# Sequence variants of a minibinder against a bacterial diphosphokinase

The target is 2-amino-4-hydroxy-6-hydroxymethyldihydropteridine diphosphokinase from Desulfovibrionaceae.

Target sequence: MHHPNDPGSPPQGEPAHVAGLQPHAATRRGWRPAFVALGSNLGEPARTLERCATALDGLLPGVRVAARSRLWQTAPLGPPGQPWYANMVVRLECAPEVTARALFAALMGLEARLGRNRVMERRWGPRILDVDLLLFGSERSGDPAMTLPHPRMWERAFVLLPLREVAPELVPDERLEGLSFSQSGTIIF

Starting binder sequence: MPLTIDDFTEDQKEVVEGFIEFYRRKNADLTIEDVAIFLSFIPDLPVEEITREDLITIYEQIKRDL

This is the structural model for those sequences.
């Protein structure tokens, strides 16, 4: 006779499961996940991404932050000598009335507002904050400006590593095989 | 007369310019609904006072600059 109780088992605490385990399924009916990639390599990149991630909660009525990845330090794409990027992915929950297009426009507005330098020299003022819509539910879009799924997300370790932290089902180990590790790095925040 | 981007402060114009540049970089088709959403991100702009005529005027200005 086997006894299922095992007092020597590892701690029984599981990670706190957030809103997805709550009993308000009716208020979540028709809600869709969205995934947003954030990147910055100028000024104080970590602070910039934290401000952006905070502003994503309530960006539009019916948009809530469900999860955030850690900050990752990654090698820049493009010309040599650029500072390393901070990258993260944010998982959103979007009410049924939120469209991918509305979210896209709000993300562009947020990038425009938060990508400004606080320094008064506006001719030198552009600061790099990249905000990319990766996925919106299961939607597919061929719109060149808002291609969904994002056309290069699956090629980028600096997207896939933080994405796996908020959506491990989307990034099984097989998806990471063959990626260039020269594009990966870690800052745990 | 309708409100135009020329009436914006320099800080507001910088946000508008950032929006235009972001749109160009993404090769996005601009809609009037996009602009309506965007206006809420312009600092110190009283969006509740924006008329439909103002919105159309601002939309047409941004579209010309794309």

All structures and all effects of sequence changes described here come from computational predictions, not from measurements.

## 1. N27->Q/S40->H

Once N27->Q/S40->H is introduced, the starting design is predicted to become a tighter binder. Binder N27, in a loop, has no lasting contact with the target, whereas glutamine, longer by one methylene group, just reaches target P144. In the binder's second helix, position 40 brushes target R113 as either serine or histidine.

Such faint contacts do little to explain the gain, and neither edit can take the credit alone. Both are carried forward into the parent sequence, the best design so far and the background for the next variant.

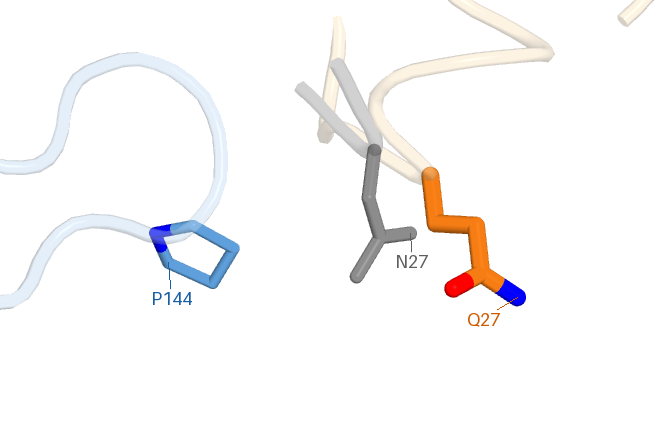
Binder edit N27->Q near target P144, with the old side chain in gray, the new one in orange and the target in blue. Only one of the repeated predictions is pictured each time, with dashes for its possible hydrogen bonds; the discussion ignores those that don't recur across predictions.

## 2. D11->Q/A28->F

Predicted binding after D11->Q/A28->F is much weaker. In the parent sequence, binder D11 in the first helix grazes target R118, and binder A28 in the loop rests against target A145. The variant cannot be placed reliably on the target, so its contacts are unknown.

Glutamine removes a negative charge near an arginine, while phenylalanine puts a large ring where a methyl group fits. Lost attraction and crowding are both plausible causes, and neither edit is kept.

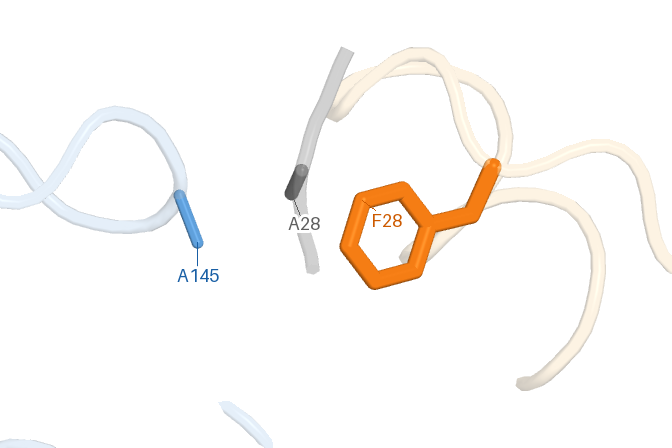
Binder edit A28->F beside target A145, with the variant laid onto the parent's pose.

## 3. Y23->F

Incorporating Y23->F is expected to boost affinity greatly. Binder Y23, in the first helix, lightly touches target R101 and F104. Phenylalanine keeps those glancing contacts and also brushes target A145.

Because this edit stands alone, the gain traces to removal of the tyrosine hydroxyl. The contacts change too little to explain its size. One possibility is that the hydroxyl is partly buried without a hydrogen-bond partner, a cost that a plain phenyl ring avoids. F23 joins the parent sequence.

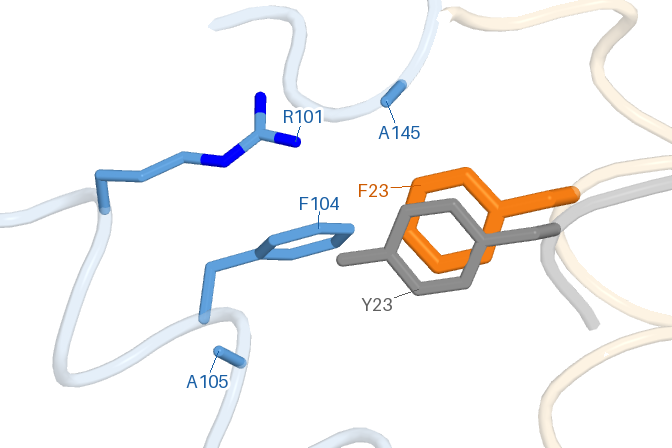
Binder edit Y23->F with target R101, F104, A105 and A145.

## 4. V15->W/P43->E

With the parent sequence as the baseline, V15->W/P43->E sharply lowers modelled affinity for the target. Binder V15, in the first helix, nestles against target A112, R113 and R116, while binder P43, in a loop, skims target R113. No dependable bound arrangement emerges for the variant.

Tryptophan may be too bulky for the space valine occupies. Glutamate could in principle attract the arginine, but replacing proline also frees the backbone of the loop. The two effects cannot be separated, and the parent sequence stays as it is.

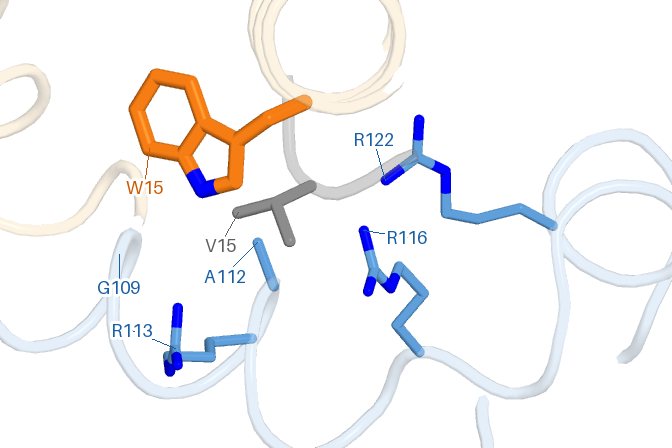
Binder edit V15->W with target G109, A112, R113, R116 and R122.

## 5. A28->L/I37->L

The computed outcome of A28->L/I37->L is a large loss of binding to the target. Before the edits, binder A28 lies against target A145, and binder I37 in the second helix covers target A102, A105 and A106. Afterward, the binder's position is uncertain.

Leucine and isoleucine are the same size but branch differently, which can matter against a surface of short, rigid alanine side chains. This is also another loss involving a larger residue at binder position 28, consistent with limited room there, although both cases include a second edit. The variant is set aside.

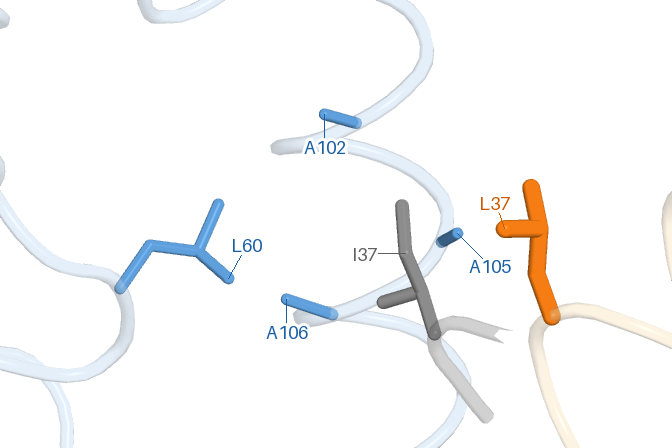
Binder edit I37->L with target L60, A102, A105 and A106.

## 6. G18->S/F41->M

Once G18->S/F41->M is introduced, the design is predicted to become a far weaker binder. Binder G18, in the first helix, only just meets target A112. Binder F41, in the second helix, spreads over target L59, A106, G109 and L110. The variant has no trustworthy placement.

Target G109 has no side chain, so a flat ring can lie close to the helix there, among hydrophobic neighbors. Flexible methionine may fill that space less well, and serine may crowd the approach to target A112. Neither edit is carried forward.

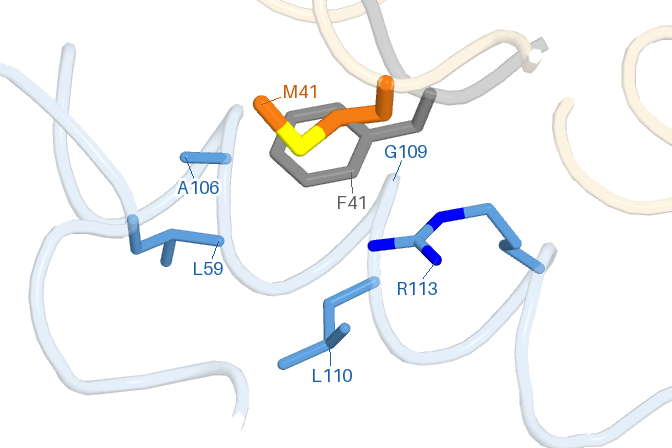
Binder edit F41->M with target L59, A106, G109, L110 and R113.

## 7. H40->N

Predicted binding after H40->N is about the same. Asparagine at this second-helix position makes only marginal contact with target R113, as histidine does and as the original serine does.

The histidine ring therefore seems to offer nothing that asparagine cannot. This hints that N27->Q matters more in the first variant, but does not prove it, since serine is not compared directly. The parent sequence retains H40.

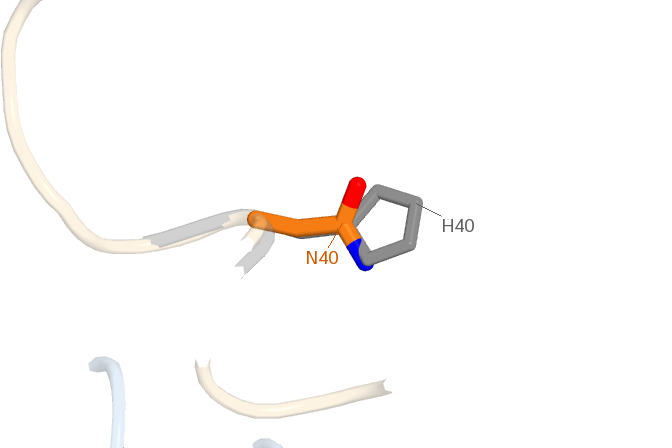
Binder edit H40->N, with no target residue close enough to be drawn.

## 8. F22->V/F41->R

Incorporating F22->V/F41->R is expected to reduce affinity severely. Binder F22, in the first helix, leans on target F104 and M108, and binder F41 occupies the patch formed by target L59, A106, G109 and L110. With both rings replaced, the prediction settles on no reliable complex.

Arginine brings a positive charge to a nonpolar surface near target R113, which is likely to be costly. Valine shortens the reach of binder position 22 and is a relatively poor helix former, but its share of the loss is unknown. Both edits are dropped.

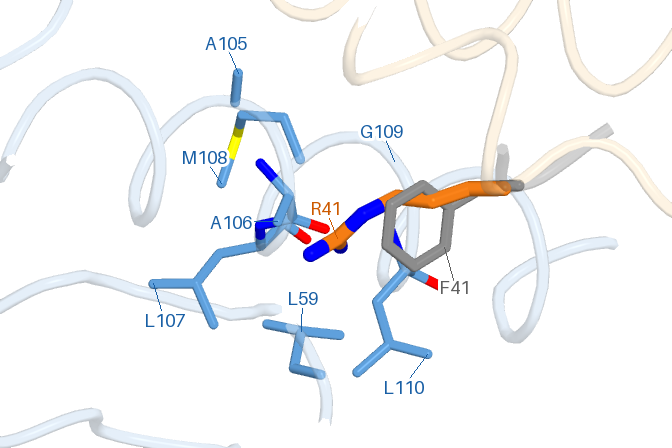
Binder edit F41->R near target L59, A106, G109 and L110, with the variant laid onto the parent's pose.

## 9. M1->E/E14->N

Relative to the parent sequence, M1->E/E14->N raises computed affinity for the target. Binder position 1 makes no persistent target contact in either form. In the parent, binder E14 in the first helix lies against target R116 and W124 and forms a hydrogen bond to the tryptophan. N14 keeps only the packing against W124, and neighboring binder V15 loses its packing against target R116.

The contacts do not explain this gain, since they are lost rather than made. An effect within the binder is possible, but neither edit is tested alone. Both enter the parent sequence.

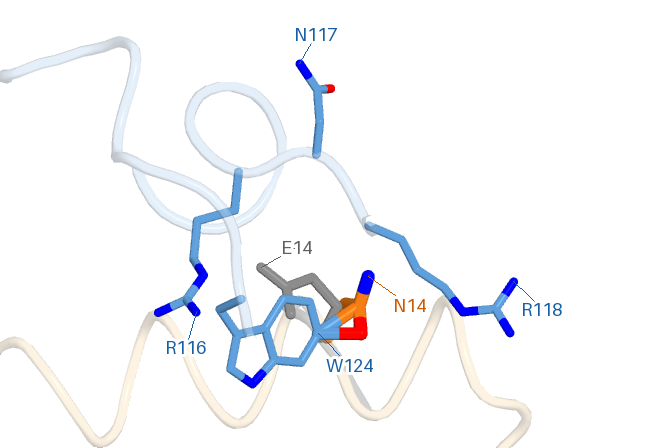
Binder edit E14->N with target R116, N117, R118 and W124.

## 10. F19->W/H40->Y

The predicted outcome of F19->W/H40->Y is a steep loss of binding to the target. Binder F19, in the first helix, presses against target M108, while binder H40 just reaches target R113. The variant's placement is too uncertain to show new contacts.

Position 40 is peripheral and accepts asparagine, so suspicion falls mainly on the larger ring at position 19, which may not fit against the target helix. A penalty from tyrosine cannot be excluded. The parent sequence is unchanged.

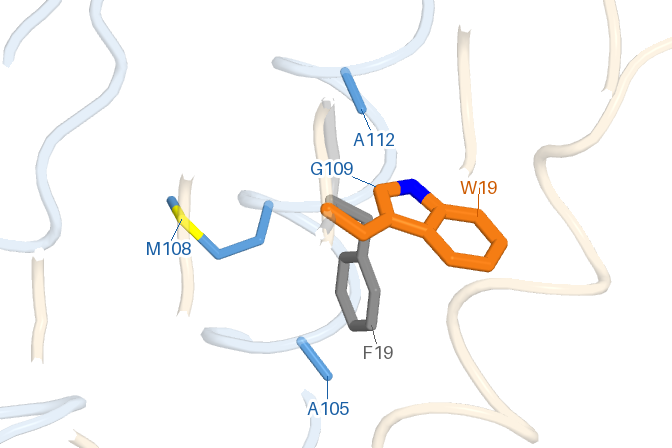
Binder edit F19->W near target A105, M108, G109 and A112, with the variant laid onto the parent's pose.

## 11. F38->R

Once F38->R is introduced, the binder is modelled to bind far more weakly. Binder F38, in the second helix, lies over target G109, and with arginine in its place no convincing bound position is found.

Here the loss belongs to a single edit. The likely reason is that phenylalanine covers the exposed glycine surface with a nonpolar ring, whereas arginine would have to shed water from its charged group to sit in the same place. F38 stays.

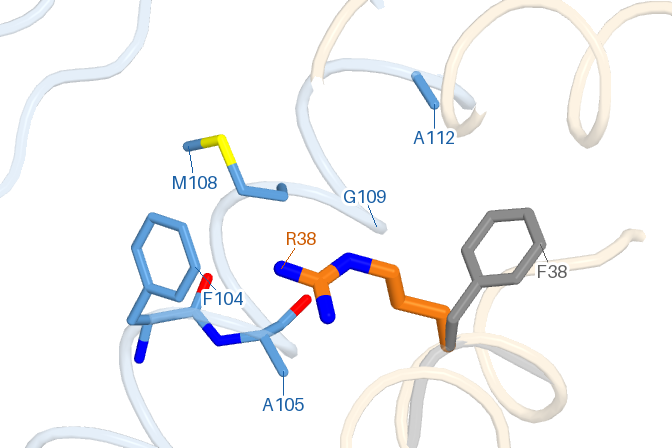
Binder edit F38->R near target A105, M108, G109 and A112, with the variant laid onto the parent's pose.

## 12. D34->L/F41->G

Computed binding after D34->L/F41->G is much weaker. In the parent's second helix, D34 forms a salt bridge with target R101 and rests on target A105, while F41 covers the hydrophobic patch around target L59 and L110. The variant cannot be positioned with confidence.

Leucine cannot form the salt bridge, and glycine removes the ring altogether while tending to loosen a helix. Either could be enough, and neither is kept. Methionine, arginine and glycine at binder position 41 all accompany large losses, though always alongside another edit.

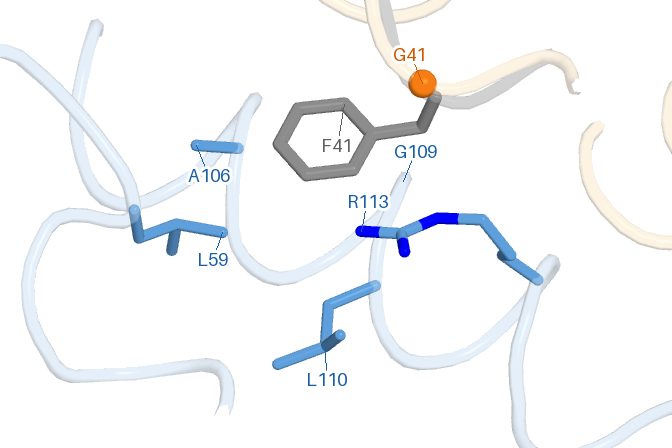
Binder edit F41->G with target L59, A106, G109, L110 and R113.

## 13. E17->L/F19->R

Incorporating E17->L/F19->R is predicted to reduce affinity drastically. Both positions lie in the binder's first helix, where E17 has no stable target contact and F19 sits against target M108. No reliable structure of the variant complex is available for comparison.

The more likely cause is the charge that arginine brings to a hydrophobic contact. Together with the tryptophan variant, this suggests that binder position 19 is sensitive to both size and polarity. The parent sequence keeps neither edit.

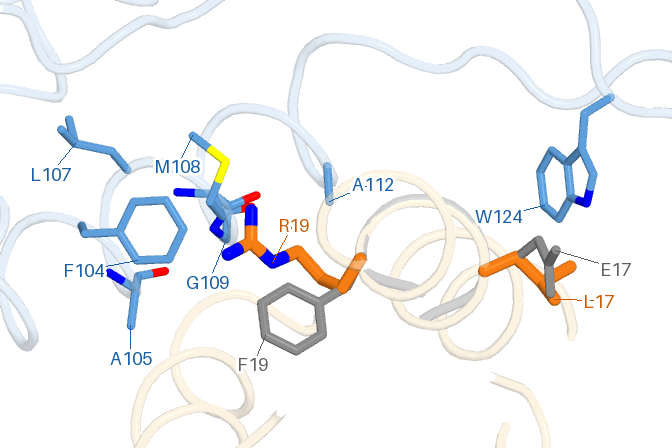
Binder edits E17->L/F19->R near target F104, M108, G109 and W124, with the variant laid onto the parent's pose.

## 14. E17->K/F22->A

With the parent sequence as the baseline, E17->K/F22->A raises predicted affinity for the target. In the first helix, binder F22 contacts target F104 and M108, whereas A22 reaches only M108. Its neighbors gain packing, however: binder F23 against target M108, binder R25 against target R127, and binder K26 against target F104. Removing the ring may let them settle closer.

Binder E17 has no consistent target contact, and K17 sits near target R116, a pairing of like charges that offers no obvious benefit. The repacking is the more appealing explanation, but only the pair is tested. Both edits are carried forward.

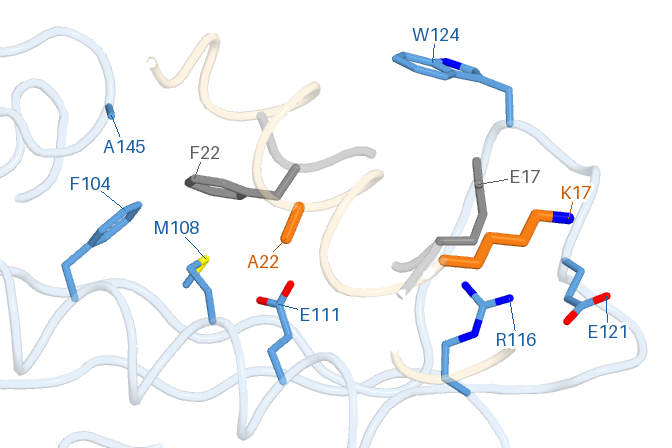
Binder edits E17->K/F22->A with target residues including F104, M108, E111 and R116.

## 15. D34->W

The modelled outcome of D34->W is a large loss of binding to the target. Binder D34, in the second helix, pairs with target R101 through a salt bridge and touches target A105. W34 instead lies against target R101, F104, D143, A145 and M146, with a hydrogen bond to D143.

The whole binder shifts. Its F23, A28 and I37 gain packing against target A145, P144 and R101, respectively. Meanwhile, binder F23 and K26 lose their packing against target M108, and K26 loses its salt bridge to target D132. The new contacts apparently cannot make up for the lost salt bridges and the disturbed fit around M108, so D34 is retained.

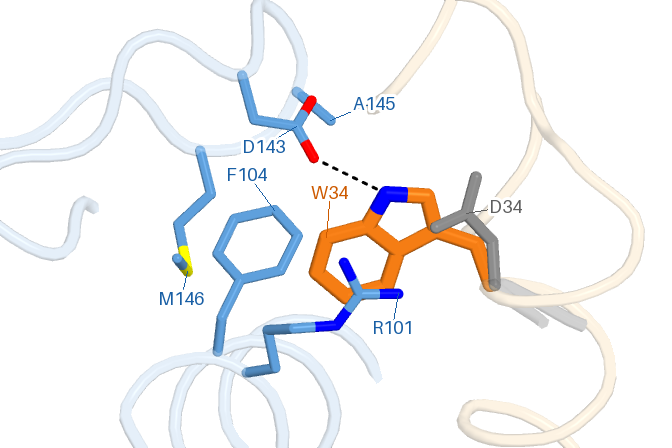
Binder edit D34->W near target R101, F104, D143, A145 and M146, with the parent laid onto the new pose.

## The best design

The best design comes from variant 14 and is predicted to bind much more strongly than the start, with a confidently modelled interface. It carries M1->E/E14->N/E17->K/F22->A/Y23->F/N27->Q/S40->H.

Final binder sequence: EPLTIDDFTEDQKNVVKGFIEAFRRKQADLTIEDVAIFLHFIPDLPVEEITREDLITIYEQIKRDL

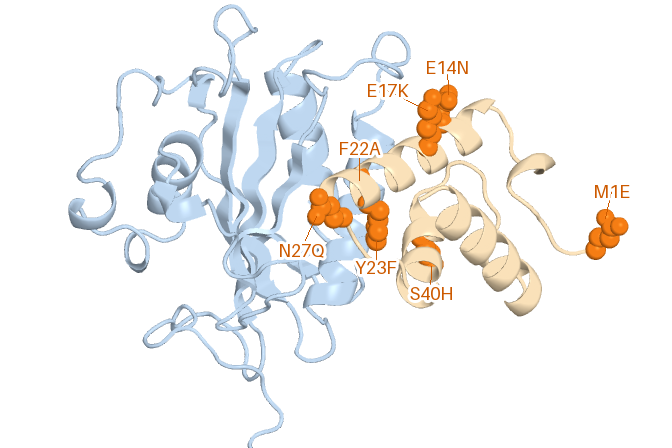
The whole final complex, with the target in pale blue, the binder in pale orange and side chains that differ from the start as orange spheres.

## What this target wants from a binder

The predictions favor a hydrophobic face fitted closely to the target helix running from R101 to R113. Binder F19 and F38 cover the area of target M108 and G109, binder F23 meets target F104 and M108, and binder F41 lies on the patch around target L59 and L110. The clearest evidence supports phenylalanine over tyrosine at position 23 and over arginine at position 38. The branched side chains of binder V15 and I37 complete this face, although support for them, as for F19 and F41, comes from paired edits.

Around that face, the predictions favor complementary charges. Binder D34 pairs with target R101 and binder K26 with target D132, while binder D11, E21 and R25 pair with target R118, R116 and E111, respectively. Of these binder positions, only 34 is tested alone. Binder position 22 can be as small as alanine, at least alongside K17, and position 40 accepts histidine or asparagine.

The predictions argue against arginine in the hydrophobic face, loss of the ring at binder position 41 and tryptophan at position 34. Less certainly, they also disfavor extra bulk at binder positions 15, 19 and 28, where the existing side chains appear to fill the available room.